# Substitutions in an antibody Fv against an RskA domain protein

The target was the anti-sigma K factor RskA C-terminal domain-containing protein from *Cereibacter changlensis*.

Target (residues unprefixed): MAVEPRPAAPALTATLSATAEPLTFAASYDAATEELTVTHTAGPNPGADSSYELWVIVGAGAPASLGLIDAQTVTRNLPALTPGATLAVSREPLGGSPDGAPTEVLVSGVVTSS

Starting Fv (heavy chain H:, light chain L:, each numbered sequentially): VH: EVQLVESGGGLIQPGGSLRLSCVVSGFTIRKDFMSWIRQAPGKGLEWVSVIGGPGLIHYADSVKGRFTISRDSSQNTLYLQMNSLRAEDTAVYYCARLDNDNPAWGQGTLVTVSS VL: DIQMTQSPSPLSASVGDRVTITCQASQDIYNQLNWYQQKPGKAPKLLIHDATSLQAGVPSRFSGSGSGTDFTFTISSLQPEDIATYYCQQGLSIQTTFGGGTKVEIK

Here is the predicted structure of the unmutated complex.
């Protein structure tokens, strides 16, 4: 009697970077569980009075916050992430954006199928 | 009332430069993604560039390395610096907010690149 | 790069005809497909977003359908003021793309 493993979900990934920025994050998304995992892979932590905040952008639409990146790896539930969407990380005041929009986007990347 | 007003178009020789401006009223440009879209005479719409912040800027392959999008939040103005202009850059250039809930387009400014 | 293929172009029809324009994406764009109307000398106007949703003030004779890669825009009864060029646009990527356009003319 075999326990059937969960079907493998399509892997979606993004590398969040910018040309002049040493900061990078790696993102992976499991469509079956609808979980986005973001890992701080290089560059400094935020300063003591700052936070990094994660955002998703579909097309040219308004960014939607996915919360703070307050650990090396964070996981967020994100329904229906698709290839072509953009993930971004901003530097914010401690505790996050005060007005629901990114203050200073440091890095971004386009979600692709791997 | 939301208004987007483009300016800076004109006639220029190949290899020349122009800077387009889009003055925005009715919303704060810093909070939105702003795009340039162009349309060659008698042709379709072509996306050119988008800006959402210093770490979120993208260009169409046809303009990469020659065009630079920027914005000045204090003047609520979007810019497109166009260098090394070519004949195929001849078009009406629109600035736009492509947000489906609050779409907004300017009336365009004509750039003609001709000898 | 997501390519959008639009047909027919051009299209001639009589007042009162049902007009159908199709748009095909080079990859799955889910429901992220918009339709624009552009009249001569004017900026494009968004009519339909997310494949089927009419913008406020858009007459009900306009409709959209489809998902995935194949999308359809319909004018149920063509009116003289509907003479324009119509564009599809994928809204999935921040690097958006437009179809080639369909010029609708009265024959």
């Amino acid at each position: 009697m075999a326990v059937e493993p969960r079907p493998a979900a399509p892997a979606l990934t993004a590398t969040l970077s910018a040309t002049a920025e040493p900061l990078t994050f790696a993102a992976s998304y499991d469509a079956a569980t609808e979980e986005l995992t973001v890992t701080h892979t290089a560059g400094p932590n935020p300063g003591a009075d700052s936070s990094y905040e994660l955002w998703v952008i579909v097309g040219a639409g308004a960014p939607a916050s996915l919360g703070l990146i307050d650990a090396q790896t964070v996981t967020r539930n994100l329904p229906a992430l698709t290839p072509g969407a953009t993930l971004a990380v901003s530097r914010e005041p401690l505790g996050g954006s005060p007005d629901g929009a990114p203050t200073e986007v440091l890095v971004s990347g386009v979600v692709t199928s791997s | 009332e939301v208004q987007l007003v483009e300016s800076g178009g004109g006639l220029i020789q190949p290899g020349g430069s122009l800077r387009l401006s889009c003055v925005v009223s009715g919303f704060t440009i810093r909070k939105d993604f702003m795009s340039w879209i162009r349309q060659a005479p008698g042709k379709g719409l072509e996306w050119v560039s988008v800006i959402g912040g210093p770490g979120l800027i993208h260009y169409a392959d046809s303009v990469k390395g020659r065009f630079t999008i920027s914005r000045d939040s204090s003047q609520n103005t979007l810019y497109l610096q166009m260098n090394s202009l070519r004949a195929e850059d001849t078009a009406v250039y629109y600035c736009a907010r492509l947000d489906n809930d609050n779409p907004a387009w300017g009336q365009g400014t004509l750039v003609t690149v001709s000898s | 790069d997501i390519q959008m293929t639009q047909s027919p172009s051009p299209l001639s029809a009589s007042v009162g005809d049902r007009v159908t324009i199709t748009c095909q994406a080079s990859q799955d764009i889910y429901n992220q497909l918009n339709w624009y109307q552009q009249k001569p000398g004017k900026a494009p106007k968004l009519l339909i977003h997310d494949a089927t949703s009419l913008q406020a003030g858009v007459p009900s004779r306009f409709s959209g359908s489809g998902s995935g890669t194949d999308f359809t825009f319909t004018i149920s009864s063509l009116q003289p003021e509907d003479i324009a060029t119509y564009y599809c646009q994928q809204g999935l990527s921040i690097q958006t793309t437009f179809g080639g356009g369909t010029k609708v003319e009265i024959k």

All structures and outcomes here were predicted computationally, and none has been tested by experiment.

## Candidate 1: H:F33K and L:L92P

This pair was predicted to destabilize the complex. In the parent, H:Phe33 of CDR-H1 lay against the target's Ile57 and Pro63, while L:Leu92 of CDR-L3 touched Pro83 and Gly84 and shared a backbone hydrogen bond with Gly59. The candidate could not be placed reliably on the target. Lysine brings charge to a nonpolar patch and proline constrains the backbone, so either could have been responsible.

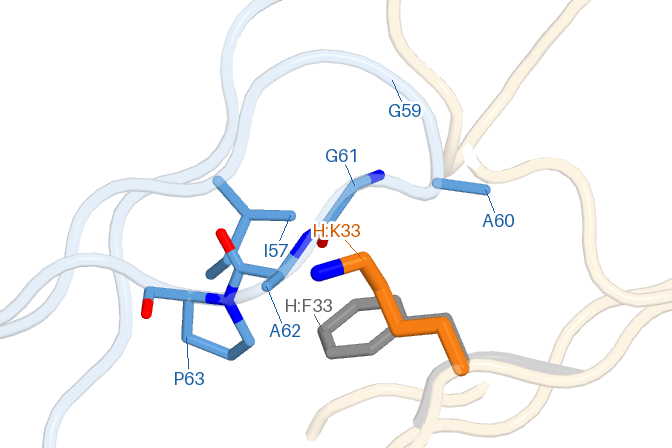
H:F33K overlaid on the parent's pose near Ile57 and Pro63, with the old side chain gray, the new one orange and target residues blue. These views use one predicted model apiece and draw its polar contacts as dashes; some don't hold up in repeat predictions, and the text doesn't count them.

## Candidate 2: H:F33G

Predicted binding was weaker. Glycine removed the ring that had covered Ile57 and Pro63, and no dependable binding mode emerged. That suggested the patch needed a hydrophobic partner.

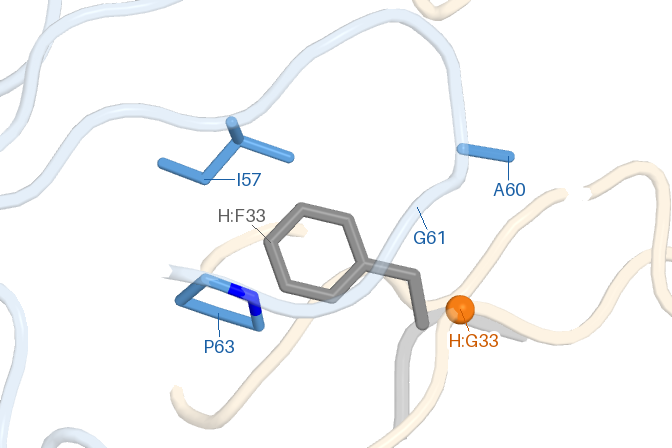
H:F33G beside Ile57, Ala60, Gly61 and Pro63.

## Candidate 3: H:L98Y

This CDR-H3 substitution was predicted to diminish binding. H:Leu98 had only grazed Ala60, and the tyrosine version's placement was uncertain. The ring may have lacked room, but the contacts did not explain the loss.

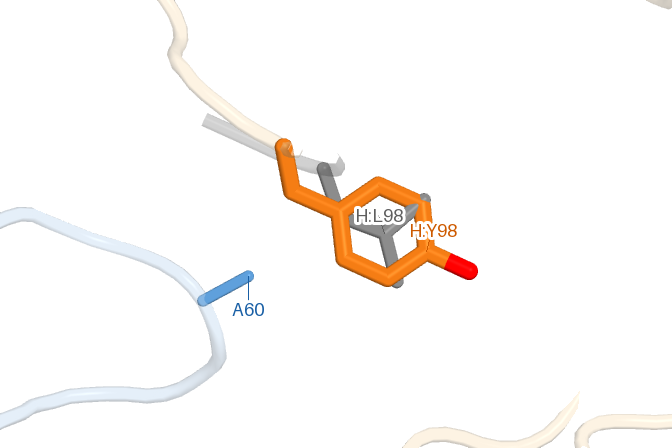
H:L98Y near Ala60.

## Candidate 4: L:I94Q

Predicted binding was much stronger, and this candidate became the parent. In CDR-L3, isoleucine had simply rested against Gly59. Glutamine kept that contact and added hydrogen bonds to the Gly59 backbone and to Thr86. Glycine leaves its backbone accessible, which probably suited an amide side chain.

CDR-H2 also adjusted. The backbone bond to Val105 passed from H:Gly55 to H:Pro54, H:Gly55 lost its bond to Ser108, and H:Leu56 reached Ile57.

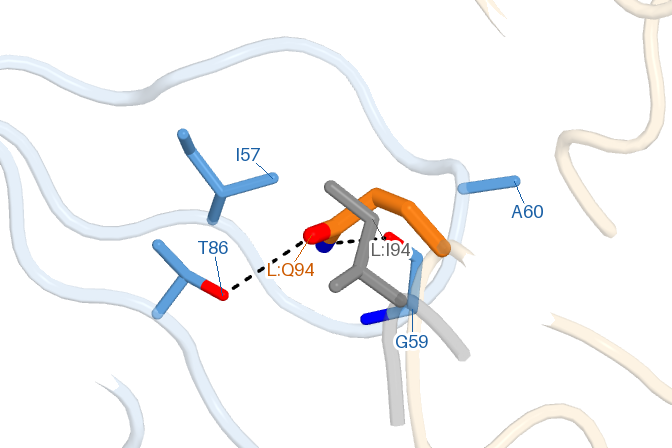
L:I94Q with Ile57, Gly59, Ala60 and Thr86.

## Candidate 5: H:G55V

Valine at this CDR-H2 position was predicted to stabilize the complex and was carried forward. Where glycine had hardly reached Val105, valine nestled against Ala18, Val105, Leu106 and Val107, and its backbone hydrogen-bonded to Ser108. Covering this largely hydrophobic strand was the likely benefit. H:Lys31 also gained a salt bridge to Asp99, although the recent H:Pro54 and H:Leu56 contacts disappeared.

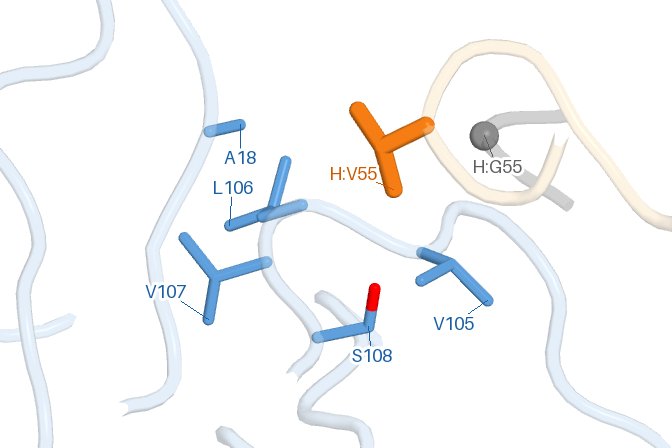
H:G55V with Ala18 and the strand from Val105 to Ser108.

## Candidate 6: H:D99G and L:Y30V

Together these weakened predicted binding. H:Asp99 in CDR-H3 had leaned on Gly61, whereas glycine only skimmed Ala60 and Gly61. In CDR-L1, L:Tyr30 had spanned Thr82 and Pro83, but valine reached Thr82 alone. Both smaller residues gave up packing, so neither could be singled out.

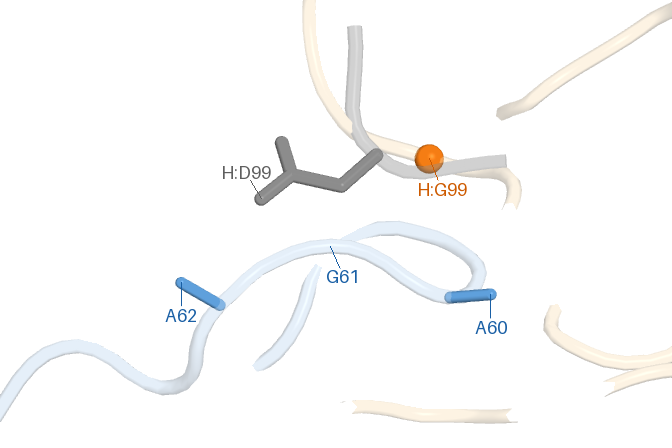
H:D99G beside Ala60, Gly61 and Ala62.

## Candidate 7: H:F33W

Tryptophan was predicted to destabilize the complex severely. The parent's phenylalanine sat among Ile57, Ala60 and Pro63, and the candidate had no trustworthy docked arrangement. Aromatic character was apparently insufficient, perhaps because the indole was too large for the site.

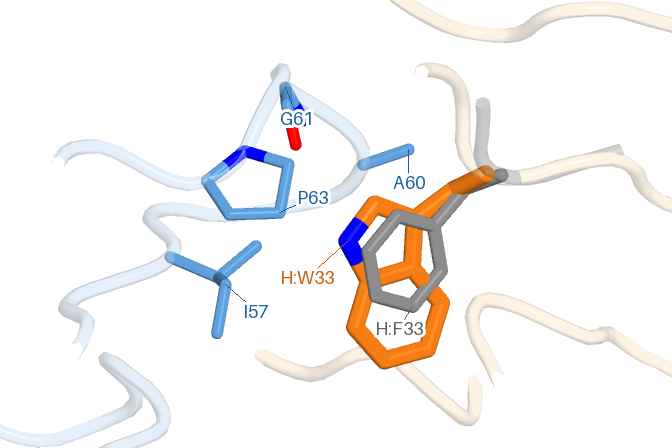
H:F33W with Ile57, Ala60, Gly61 and Pro63.

## Candidate 8: H:R30K, H:V55Y, H:L56Y and L:Q32M

Predicted binding was far weaker. H:Arg30 of CDR-H1 had formed a salt bridge with Asp99 and a hydrogen bond to the Pro102 backbone. H:Val55 and H:Leu56 had lain along the Val105 strand, while L:Gln32 of CDR-L1 had just brushed Val58.

The new model was too uncertain to assign contacts. Adjacent tyrosines might have crowded the strand, and lysine bridges two partners less readily than arginine, but the effects could not be separated.

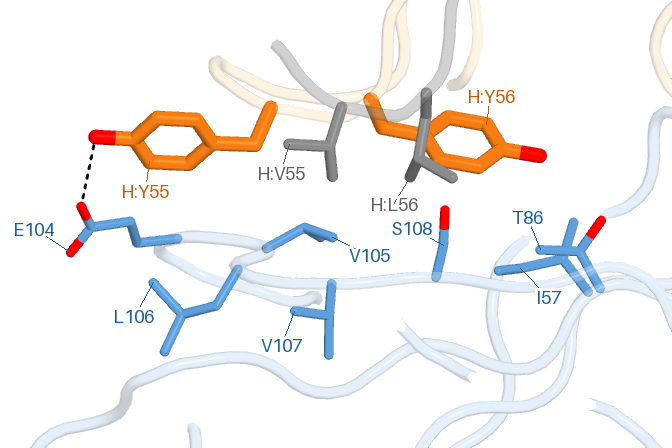
H:V55Y and H:L56Y near Ile57, Thr86 and Glu104 through Ser108.

## Candidate 9: H:V55G and L:S93V

This combination was predicted to diminish binding sharply. Glycine removed the side chain covering Ala18 and Val105 through Val107, while L:Ser93 of CDR-L3 had made only marginal contact with Gly59 and Gly84. No reliable complex was obtained. Given candidate 5, losing H:Val55 was the likelier cause.

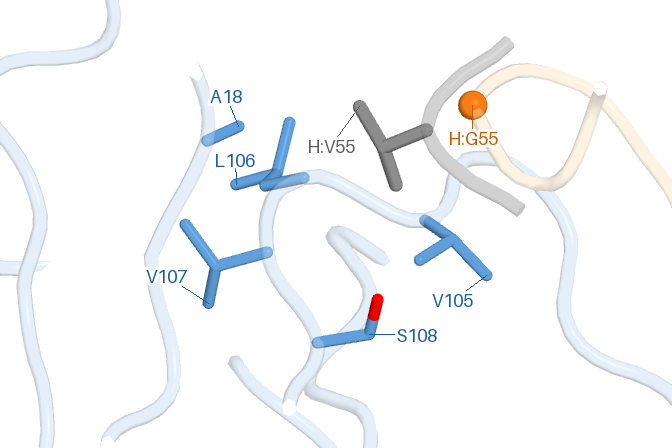
H:V55G with Ala18 and Val105 through Ser108.

## Candidate 10: H:G52F and L:Y30H

The pair was predicted to boost binding and gave the next parent. H:Gly52 in CDR-H2 had no consistent target contact, but phenylalanine reached Pro63, Pro102 and Val105. L:His30 retained Thr82 and let go of Pro83. Aromatic rings pack well against prolines, making the phenylalanine a plausible contributor, though neither substitution was tried alone.

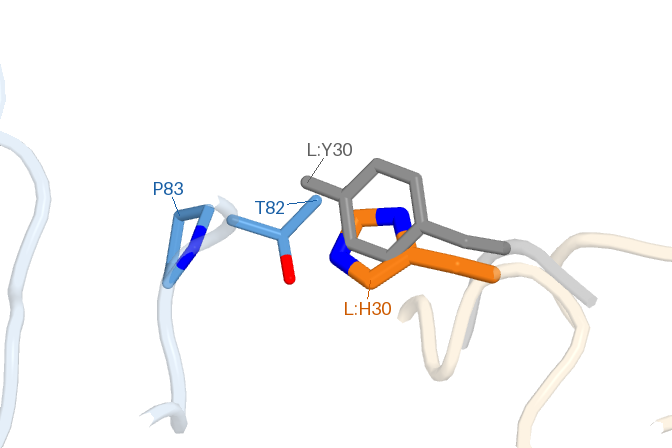
L:Y30H beside Thr82 and Pro83.

## Candidate 11: H:G53S, L:H30Y, L:Q32Y and L:T96L

Predicted binding was stronger, and all four were kept. H:Ser53 in CDR-H2 met Val105, and L:Leu96 in CDR-L3 met Gly59 and Ala60, both from positions that had lacked steady contacts. Restoring L:Tyr30 recovered Pro83, and L:Tyr32 settled against Val58, which glutamine had scarcely reached.

Elsewhere, L:Gly91 gained a backbone hydrogen bond with Gly59 and H:Phe33 picked up Pro63, while H:Val55 lost Val107 and L:Gln94 lost its bond to Thr86. Fuller coverage of the loop from Val58 to Ala60 may have helped, but the gain belonged to the set.

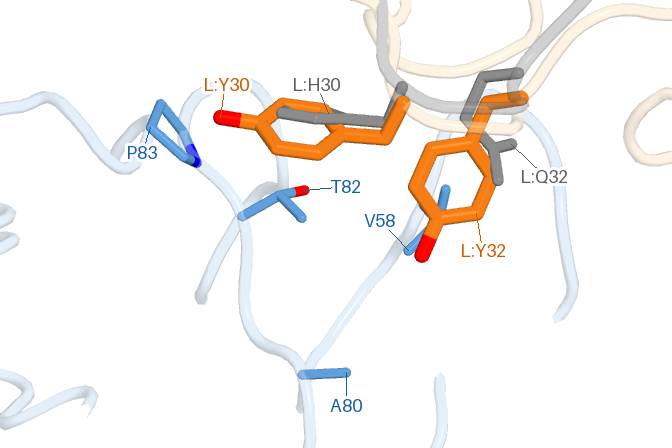
L:H30Y and L:Q32Y with Val58, Ala80, Thr82 and Pro83.

## Candidate 12: H:S53Y

Tyrosine here was predicted to destabilize the complex. Serine had touched only Val105, whereas tyrosine lay across Thr103, Glu104 and Val105 and hydrogen-bonded to the backbones of Pro102 and Thr103. However, H:Phe33 lost Pro63. The bulky ring may have gained its own contacts at the expense of the neighboring fit.

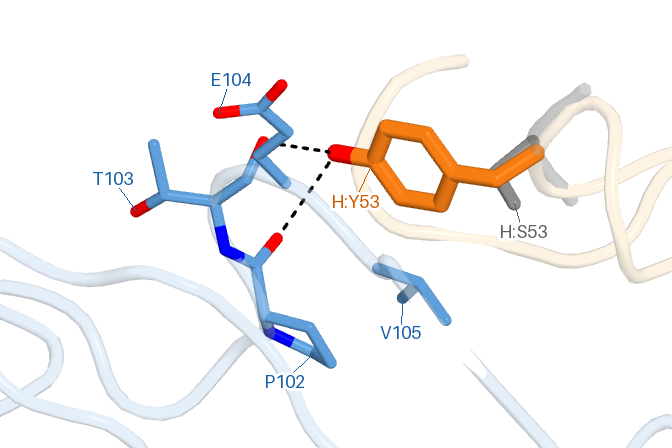
H:S53Y alongside Pro102 through Val105.

## Candidate 13: H:F33L and L:L92T

Predicted binding became much weaker. H:Leu33 merely grazed Ile57 and Gly61, giving up the ring's packing against Ile57, Ala60 and Pro63. L:Thr92 lost the backbone bond to Gly59 and most of its contact with Gly84.

H:Val55 also came away from Leu106, and L:Gln94 and L:Leu96 stopped packing against Gly59. This suggested loosening across both chains, which either substitution could have started.

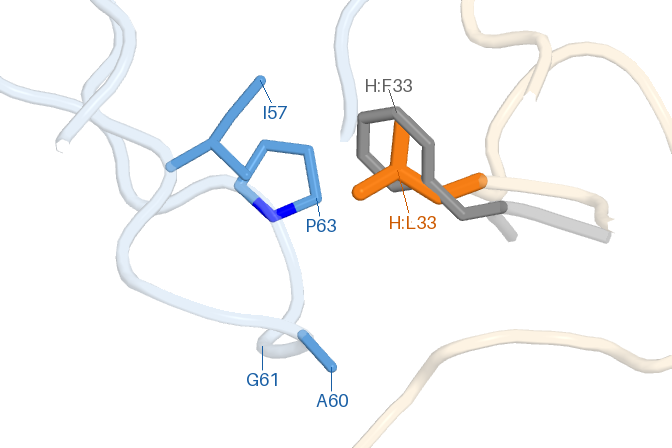
H:F33L among Ile57, Ala60, Gly61 and Pro63.

## Candidate 14: L:S93V

Predicted binding was essentially unchanged, so the parent stayed. Valine rested against Gly84, where serine had only brushed Gly59 and Gly84. This tolerance, though seen in a later parent, further implicated H:V55G in candidate 9.

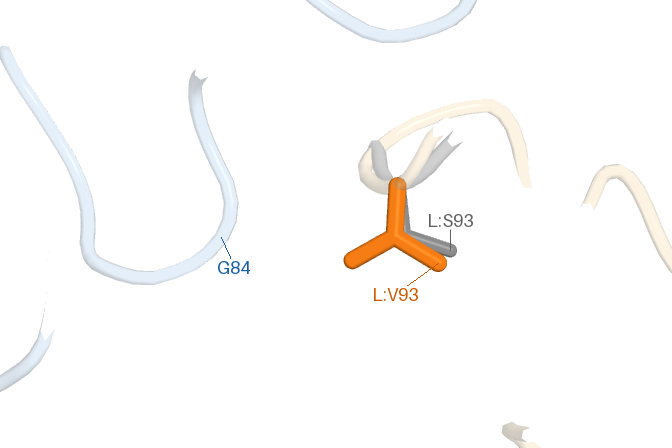
L:S93V next to Gly84.

## Candidate 15: H:L56V

Shortening this CDR-H2 side chain was predicted to diminish binding. Leucine had pressed against Val105, but valine hardly reached it or Ser108. Packing also disappeared between H:Lys31 and Asp99 and between H:Phe33 and Pro63. Leucine's extra reach probably helped seat the heavy chain.

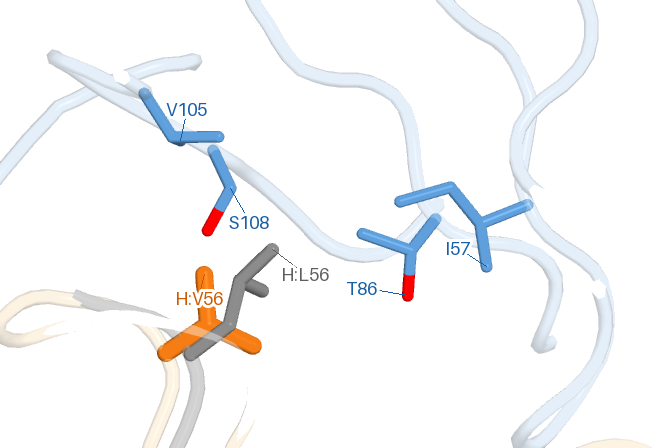
H:L56V with Ile57, Thr86, Val105 and Ser108.

## Candidate 16: H:D32S

This CDR-H1 substitution left predicted binding about the same and was not kept. Neither aspartate nor serine made a persistent target contact, consistent with a position that contributed little directly.

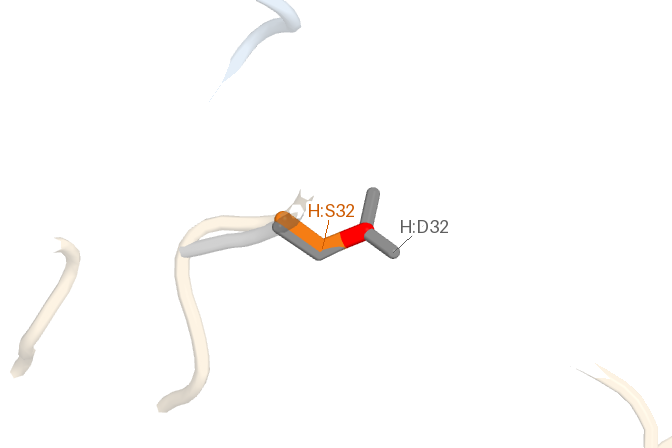
H:D32S, with no target residue close enough to draw.

## Candidate 17: L:Q94I

Returning to isoleucine weakened predicted binding. It lay against Ile57 and Thr86 but gave up glutamine's packing and hydrogen bond at Gly59. Since the parent already lacked the Thr86 bond, the Gly59 interaction looked like glutamine's main advantage.

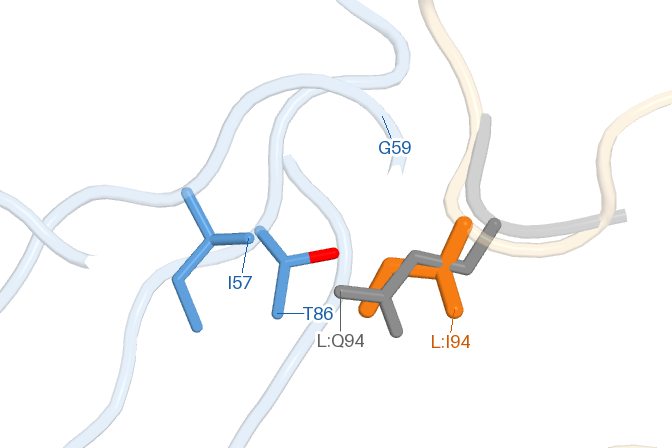
L:Q94I with Ile57, Gly59 and Thr86.

## The final design

Candidate 11 was the best overall, with a confidently modelled interface and much stronger predicted binding than the start. It carried H:G52F, H:G53S, H:G55V, L:Q32Y, L:I94Q and L:T96L.

Final Fv: VH: EVQLVESGGGLIQPGGSLRLSCVVSGFTIRKDFMSWIRQAPGKGLEWVSVIFSPVLIHYADSVKGRFTISRDSSQNTLYLQMNSLRAEDTAVYYCARLDNDNPAWGQGTLVTVSS VL: DIQMTQSPSPLSASVGDRVTITCQASQDIYNYLNWYQQKPGKAPKLLIHDATSLQAGVPSRFSGSGSGTDFTFTISSLQPEDIATYYCQQGLSQQLTFGGGTKVEIK

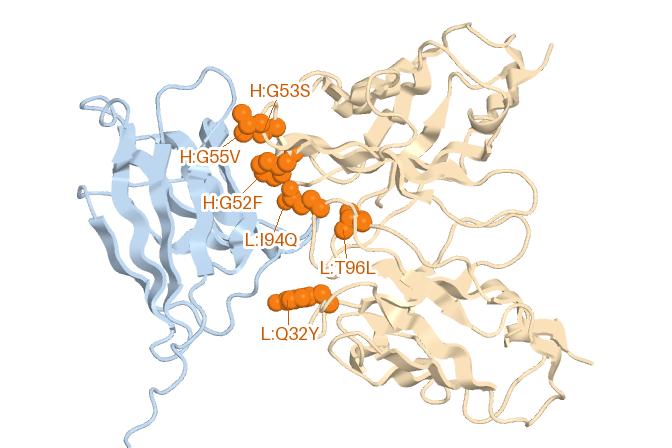
The final complex, with the target pale blue, the binder pale orange and side chains that differ from the start as orange spheres.

## What the predictions favored

On the heavy chain, the predictions favored well-sized hydrophobic side chains: H:Phe33 against Ile57, Ala60 and Pro63, and H:Val55 and H:Leu56 along the Val105 strand. H:Phe52, introduced as part of a pair, linked those patches beside a small H:Ser53. The basic H:Arg30 and H:Lys31 paired with Asp99, though their contributions were never isolated.

On the light chain, they favored hydrogen bonds to the Gly59 backbone, made by the L:Gln94 amide and the backbones of L:Gly91 and L:Leu92. L:Tyr30, L:Tyr32 and L:Leu96 supplied surrounding packing, with support only from combined substitutions.

The predictions argued against replacing H:Phe33, shrinking H:Val55 or H:Leu56, putting tyrosine in place of H:Ser53 or H:Leu98, and trading the L:Gln94 amide for a nonpolar side chain such as isoleucine.